Designing a minibinder against a RusA family endodeoxyribonuclease

The target is a RusA family crossover junction endodeoxyribonuclease from Nocardiaceae.

Target sequence: MTRSGTTYTLDIPHERPPMTANDQRRATWPQVRVAKSRTASDVAWMARQAKLQPIPGPVRVTVTWWAPNARRRDPDCLGPWCKAALDALVSCGVLVDDSSRFVLSVTQEIRLDRENPRITITLEPEEGDHA

Starting binder: HEEEEESKEIFKLKEIIFDLLEILLEIVEEEGEDEEDVEEYFEEIEELIEKAENPEVSPDDVKDIIKEAEELFEEILEEFERKKQ

Co-folded model of the target and the binder:
Amino acid sequence: MTRSGTTYTLDIPHERPPMTANDQRRATWPQVRVAKSRTASDVAWMARQAKLQPIPGPVRVTVTWWAPNARRRDPDCLGPWCKAALDALVSCGVLVDDSSRFVLSVTQEIRLDRENPRITITLEPEEGDHA
Amino acid sequence: HEEEEESKEIFKLKEIIFDLLEILLEIVEEEGEDEEDVEEYFEEIEELIEKAENPEVSPDDVKDIIKEAEELFEEILEEFERKKQ
């Protein structure tokens, strides 16, 4: 029998995150608020367009920024983006919540794609709650 | 088809609301407004985004949200134009 749970991938049309961790450290509060809202809204929109169904159990999450160039980047620059994205997935009903019971891990990756820069979210449902 | 046309309308509505959010951001940055003075406007705009993203939104809801966004935009402009006086 195959493992339950289908891996889901959302493509978010963000050539770069609206705000990196470095940006957030220097940002004003309204800049942070607007960037968070943009990420949350675009993630929710893409989940709706993909007709992504609610995932009742825990998941492992991978967020990959397919960057447009090979500039140096901190490995944790996606922190603010990931937080807003997970909150959005909870708010739109794809995830039950973003606690450690339901989001077992969040892996952040940066890769290169000069032709189609974007940020992807991969959700891998986990069968069985053997936490 | 109908779902694609509705999605396009909701997407356009979303972009209008984000244009409003960007305008409020510019006003806050230029005028140096205190968070206390503008927090309610940010909340109202964000609530409009949530309304637009509700999967049960109807065509009548879209029209109402557009009207609310336009009224809020005029209120924000009038409020902050008076402060420049």
């Amino acid at each position: 029998m195959t493992r339950s749970g289908t891996t889901y991938t959302l493509d978010i049309p963000h050539e770069r995150p609206p705000m990196t961790a470095n940006d957030q450290r220097r940002a004003t509060w309204p800049q942070v608020r607007v960037a968070k809202s943009r990420t949350a809204s675009d993630v929710a929109w893409m989940a709706r367009q993909a007709k992504l169904q609610p995932i009742p159990g825990p998941v492992r999450v991978t967020v990959t920024w397919w960057a447009p160039n090979a500039r140096r980047r901190d490995p944790d620059c996606l922190g603010p983006w990931c937080k807003a994205a997970l909150d959005a997935l909870v708010s739109c009903g794809v995830l039950v919540d973003d606690s450690s019971r339901f989001v077992l891990s969040v892996t952040q990756e940066i890769r290169l794609d000069r032709e189609n820069p974007r940020i992807t979210i991969t959700l891998e449902p986990e069968e069985g709650d053997h936490a | 088809h109908e779902e694609e046309e509705e999605s396009k309308e909701i997407f356009k509505l979303k972009e209008i609301i984000f244009d409003l959010l960007e305008i409020l951001l510019e006003i806050v940055e230029e005028e140096g407004e205190d968070e206390e003075d503008v927090e309610e406007y940010f909340e109202e705009i964000e609530e409009l985004i949530e309304k637009a993203e509700n999967p049960e939104v109807s065509p009548d809801d879209v029209k109402d949200i557009i009207k609310e966004a336009e009224e809020l935009f005029e209120e924000i402009l009038e409020e902050f134009e008076r402060k420049k006086q």

Nothing here was measured: every structure and every effect on binding is a computed prediction.

Variant 1. F11W, L21M and E35Q in the binder leave predicted binding about as it is. In helix 1, W11 keeps the phenylalanine's contact with target W45 and also reaches P13, D42 and M46, while M21 touches target S37 as well as V34. In helix 2, Q35 still meets target W29. Binder E29 and E39 lose polar contacts, so gains and losses may cancel. The starting design remains the parent, meaning the best design so far.

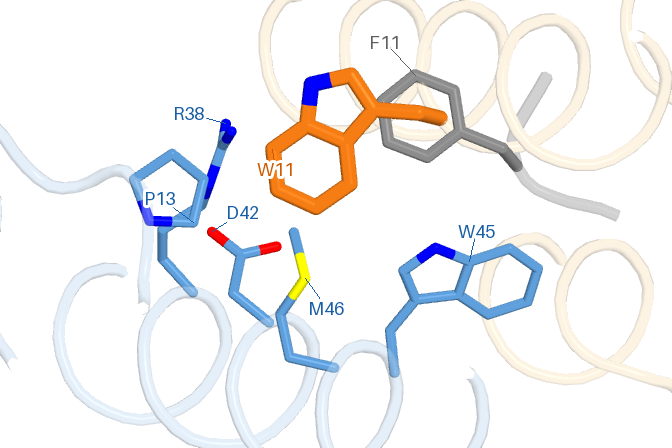
F11W near target P13, D42, W45 and M46, with the old side chain gray, the new one orange and target residues blue. These views use one predicted model apiece and draw its polar contacts as dashes; the description keeps to bonds found in a majority of the models.

Variant 2. Carrying K14V, F18Y and E39Y, the modelled complex appears far less stable than the parent's. No reliable pose emerges. In the parent, binder K14 hydrogen-bonds to target S41, pairs with D42 and lies against W45. Valine can form neither polar interaction, a plausible cause, though the accompanying mutations may contribute.

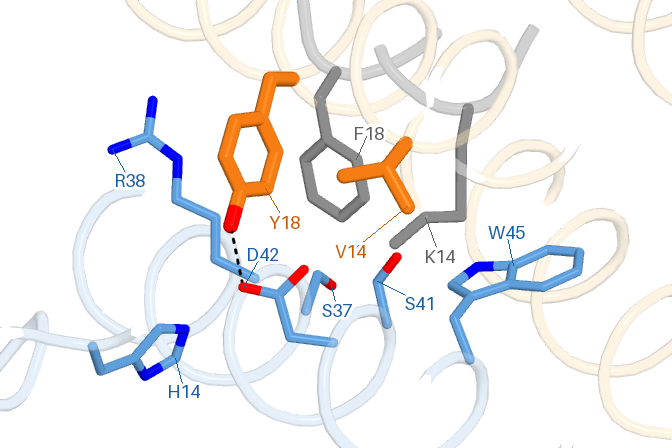
F18Y and K14V with target S37, R38, S41, D42 and W45.

Variant 3. Predicted affinity after I10D, F18D and E39M is sharply reduced. The binder has no dependable placement. Its I10 had rested against target W45, and F18 across S37, R38 and S41. Aspartate is short and costly to shield from water, so it probably suits neither site. Methionine also removes the salt bridge from binder E39 to target R33.

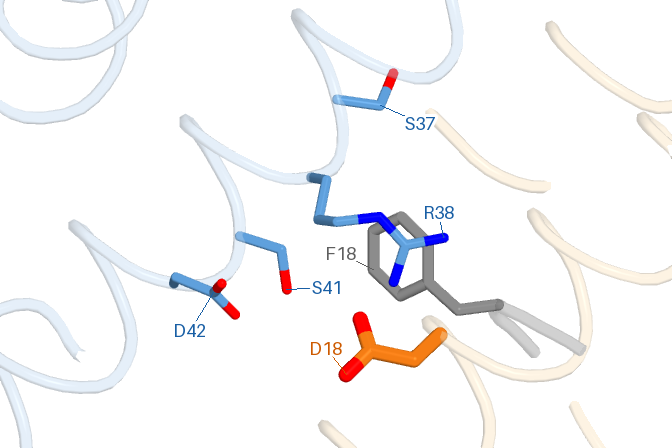
F18D with target S37, R38, S41 and D42.

Variant 4. The thing to know about E29K is that it weakens the predicted interaction. Binder E29, in helix 1, hydrogen-bonds to target T28, whereas lysine finds no lasting partner. Reversing the charge may also be unwelcome near an arginine-rich target helix.

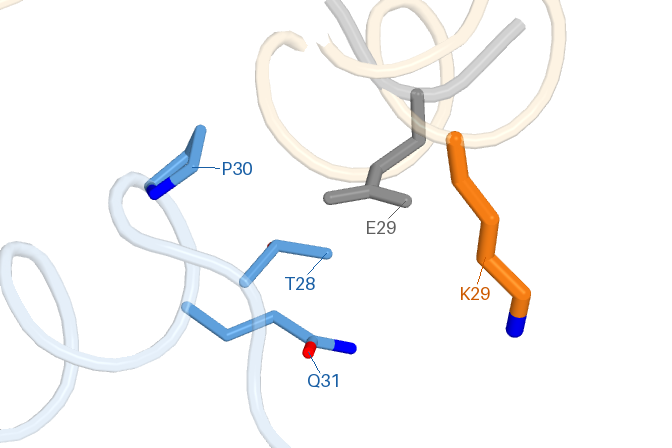
E29K with target T28, P30 and Q31.

Variant 5. The K14L variant is predicted to be much less able to bind. Leucine preserves the contact with target W45 but gives up the hydrogen bond to S41 and the salt bridge to D42. Since this mutation stands alone, we can infer that hydrophobic contact does not replace the lysine's polar tip.

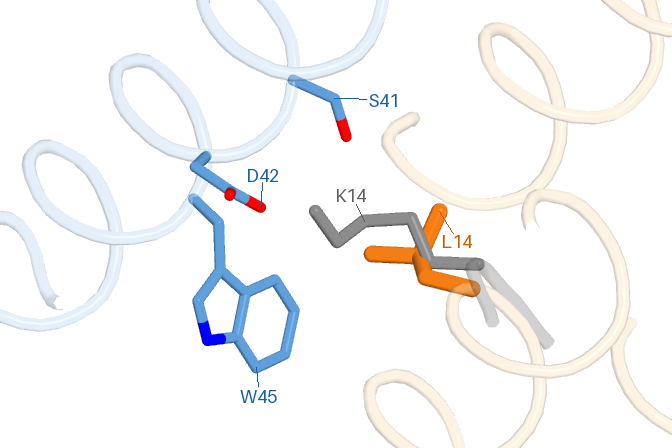
K14L with target S41, D42 and W45.

Variant 6. Relative to the parent, E35D seems to disfavor complex formation in the model. Aspartate keeps the charge but is one methylene shorter, and the contact with target W29 disappears. Binder E29 also loses its hydrogen bond to target T28, so the cost may be partly indirect.

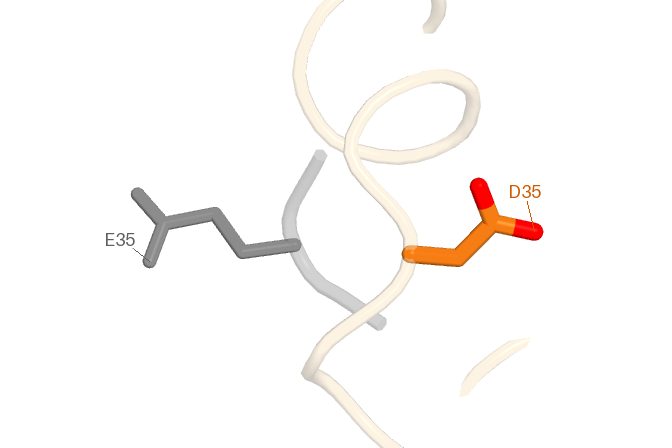
E35D, with the old binder laid onto the new pose and no target residue close enough to draw.

Variant 7. F11W alone in the binder strengthens predicted binding. The larger indole ring retains target W45 and extends to P13 and D42, probably covering surface that phenylalanine left open. In hindsight, L21M, E35Q or both seem to have offset this benefit in variant 1. The F11W design becomes the parent.

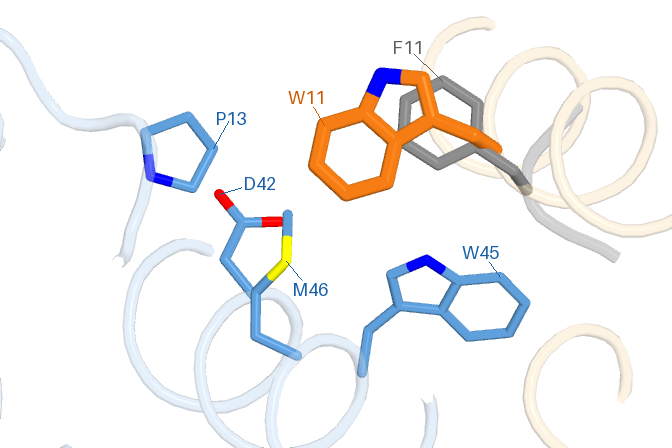
F11W with target P13, D42, W45 and M46.

Variant 8. Carrying S7R, K14L and I66L, the complex appears much less stable in the prediction. No convincing arrangement is found. Binder S7 had hydrogen-bonded to target Q49, while I66, in helix 3, had no steady partner on the target. K14L was very damaging alone and could account for the result, so we learn little about the other mutations.

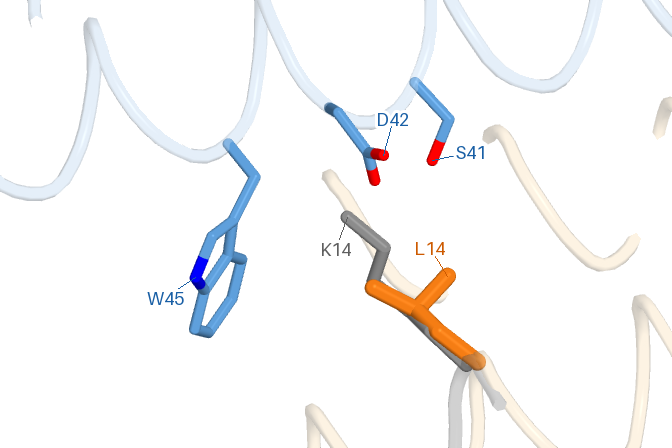
K14L beside target S41, D42 and W45.

Variant 9. Computed affinity after F18Y, E39Y and V62S is reduced. Binder Y18 covers the same target residues as phenylalanine and adds hydrogen bonding to S37. However, Y39 gives up the salt bridge to target R33, and binder L21 and E29 lose their contacts. Position 62, in helix 3, stays off the interface. The cause is unresolved, but new hydrogen bonds evidently do not guarantee a gain.

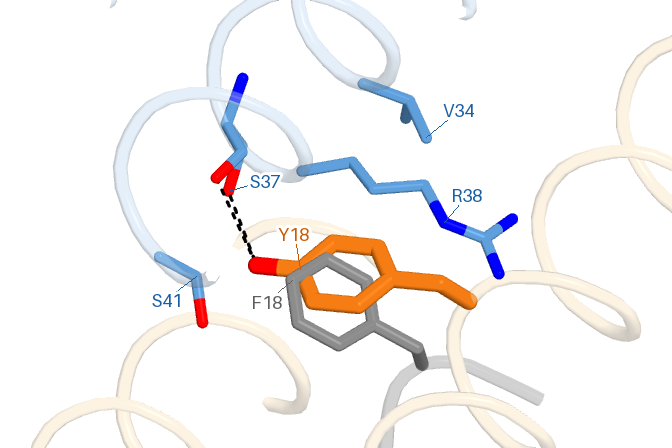
F18Y with target V34, S37, R38 and S41.

Variant 10. The thing to know about F18L, L21Y and E46Q is that together they greatly weaken the predicted interaction. The pose becomes uncertain. Leucine lacks the broad ring of binder F18, tyrosine adds bulk where L21 met target V34, and glutamine cannot keep the salt bridge from E46 to target R33. Any of these could be responsible.

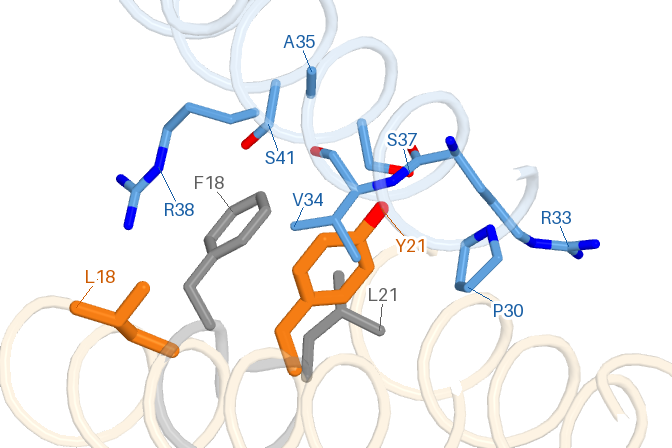
F18L and L21Y, laid onto the earlier design's pose, with target P30, R33, V34, S37, R38 and S41.

Variant 11. The I10F, L25F and E29S variant is expected to be far less able to bind. The model cannot place it with confidence. Phenylalanines may crowd the sites where binder I10 met target W45 and L25 met P30, Q31 and V34. Serine is probably too short to reproduce the hydrogen bonds from binder E29 to target T28 and Q31.

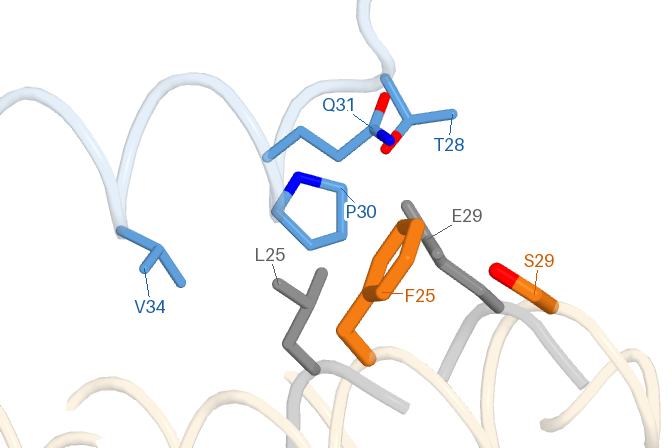
L25F and E29S with target T28, P30, Q31 and V34.

Variant 12. Relative to the parent, K14N, E35M and E39Q seem to disfavor the modelled complex strongly. No trustworthy pose results. Asparagine is polar but lacks lysine's reach and charge, suggesting that polarity alone is insufficient opposite target S41 and D42. The mutations at binder E35 and E39, which had met target W29 and R33, confound that reading.

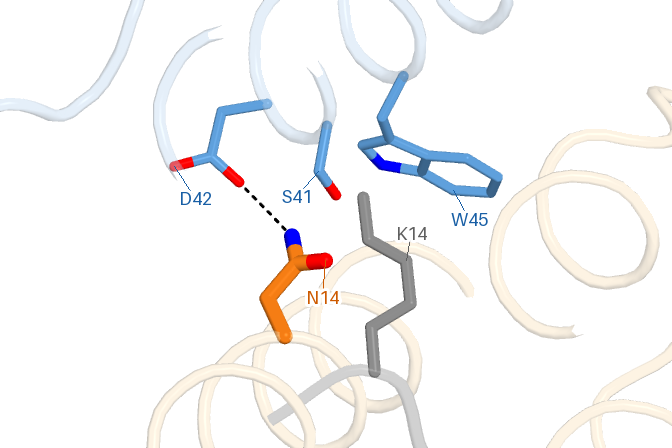
K14N with target S41, D42 and W45.

Variant 13. E15Q, L25V and E39Y in the binder strengthen predicted binding. The pose shifts. Q15 trades a salt bridge with target R38 for hydrogen bonds to R38 and D42, perhaps because an amide can serve both a basic and an acidic neighbor. The smaller V25 touches only target P30, and Y39 has no stable contact. Binder D19 and E22 now pair with target R38, and binder I49 meets target R33.

Notice that binder K14 loses its salt bridge to target D42, and binder E35 its contact with target W29, so neither interaction appears essential. No single mutation can take the credit, and all three pass into the new parent.

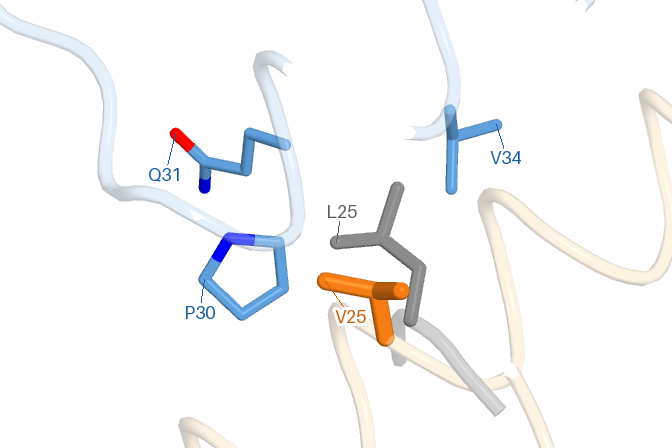
L25V with target P30, Q31 and V34.

Variant 14. Carrying I10F, F18L and E46Q, the predicted complex appears far less stable than the parent's. It has no well-defined pose. These mutations alter the binder's contacts with target W45, the S37–R38–S41 patch and R33, respectively. F18L and E46Q also occurred together in variant 10, which casts suspicion on that pair without separating them.

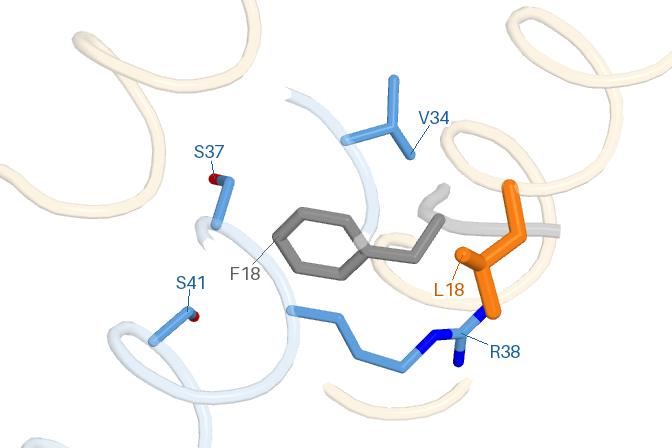
F18L, laid onto the earlier design's pose, with target V34, S37, R38 and S41.

Variant 15. Predicted affinity after E53V, N54Q and P55I is improved. At the end of binder helix 2, V53 exchanges polar contacts with target R33 and S37 for a place against S41. In the following loop, P55 only grazed target W45 and R48, whereas I55 nestles against both and A44. Position 54 makes no lasting contact either way. Added hydrophobic packing is the likely explanation, and all three mutations join the parent.

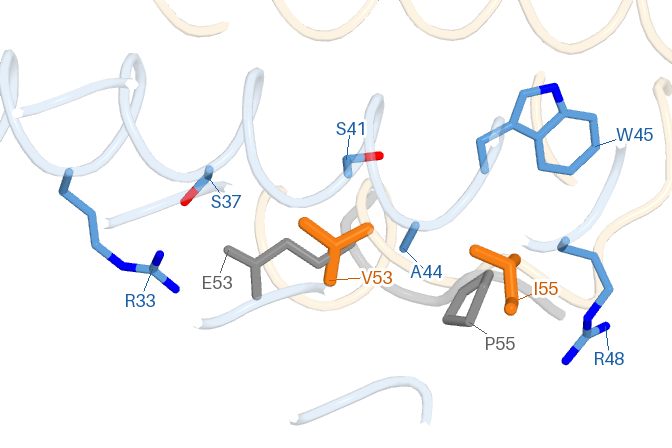
P55I and E53V with target R33, S37, S41, A44, W45 and R48.

Variant 16. The thing to know about I10V, K14L and F80V is that they severely weaken the predicted interaction. Binder V10 and L14 both touch target W45, but the hydrogen bond to S41 is gone, and binder I55 slips off target A44 and W45. Position 80, in helix 3, does not engage the target. K14L is again the chief suspect, even in a parent lacking its salt bridge.

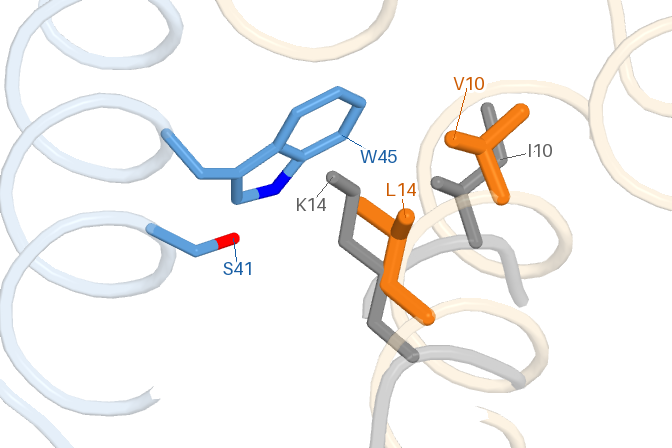
K14L and I10V with target S41 and W45.

Variant 17. The K12N variant is predicted to be about as able to bind as the parent. Although position 12 lies in binder helix 1, neither side chain makes steady contact with the target, which fits the neutral result. The mutation is not kept.

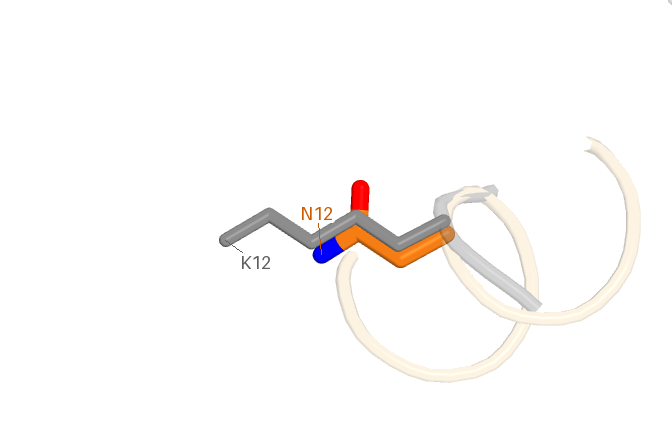
K12N, with no target residue close enough to draw.

The best design is variant 15, which carries F11W, E15Q, L25V, E39Y, E53V, N54Q and P55I and is predicted to bind far better than the starting design.

Final binder: HEEEEESKEIWKLKQIIFDLLEILVEIVEEEGEDEEDVYEYFEEIEELIEKAVQIEVSPDDVKDIIKEAEELFEEILEEFERKKQ

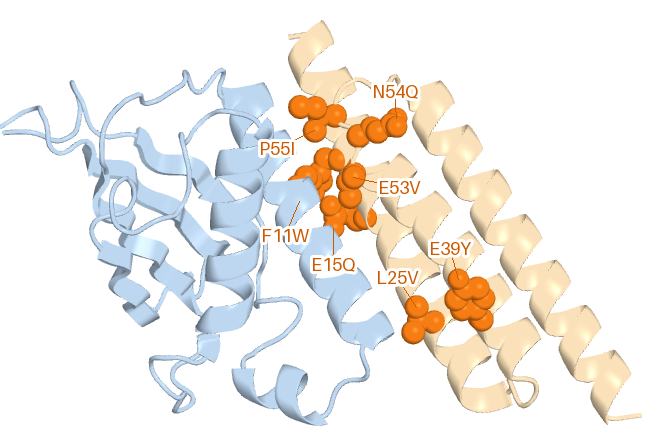
The final complex, with the target pale blue, the binder pale orange and side chains that differ from the start as orange spheres.

The predictions favor a binder that follows the target helix from P30 to Q49, with hydrophobic side chains gathered around target W45: I10, W11 and I55, with V53 nearby at target S41. Tryptophan at 11 is the only gain shown in isolation. Binder position 14 favors lysine, apparently for its long polar reach to target S41. Position 18 favors phenylalanine across target S37, R38 and S41, although it was never mutated alone. Further along, the aliphatic binder residues L21 and V25 cover target V34 and P30.

Polar partners complete the modelled interface. Binder Q15 bridges target R38 and D42, while acidic side chains pair with the target's arginines: D19 and E22 with R38, E46 with R33, and E56 with R48. Binder S7 and E29 hydrogen-bond at opposite ends, to target Q49 and to T28 and Q31, respectively.

The predictions argue most clearly against replacing binder K14, and also against lysine at 29 and aspartate at 35. More tentatively, since the evidence comes from combined mutations, they discourage replacing I10, F18 or E46 and adding aromatic bulk at 21 or 25.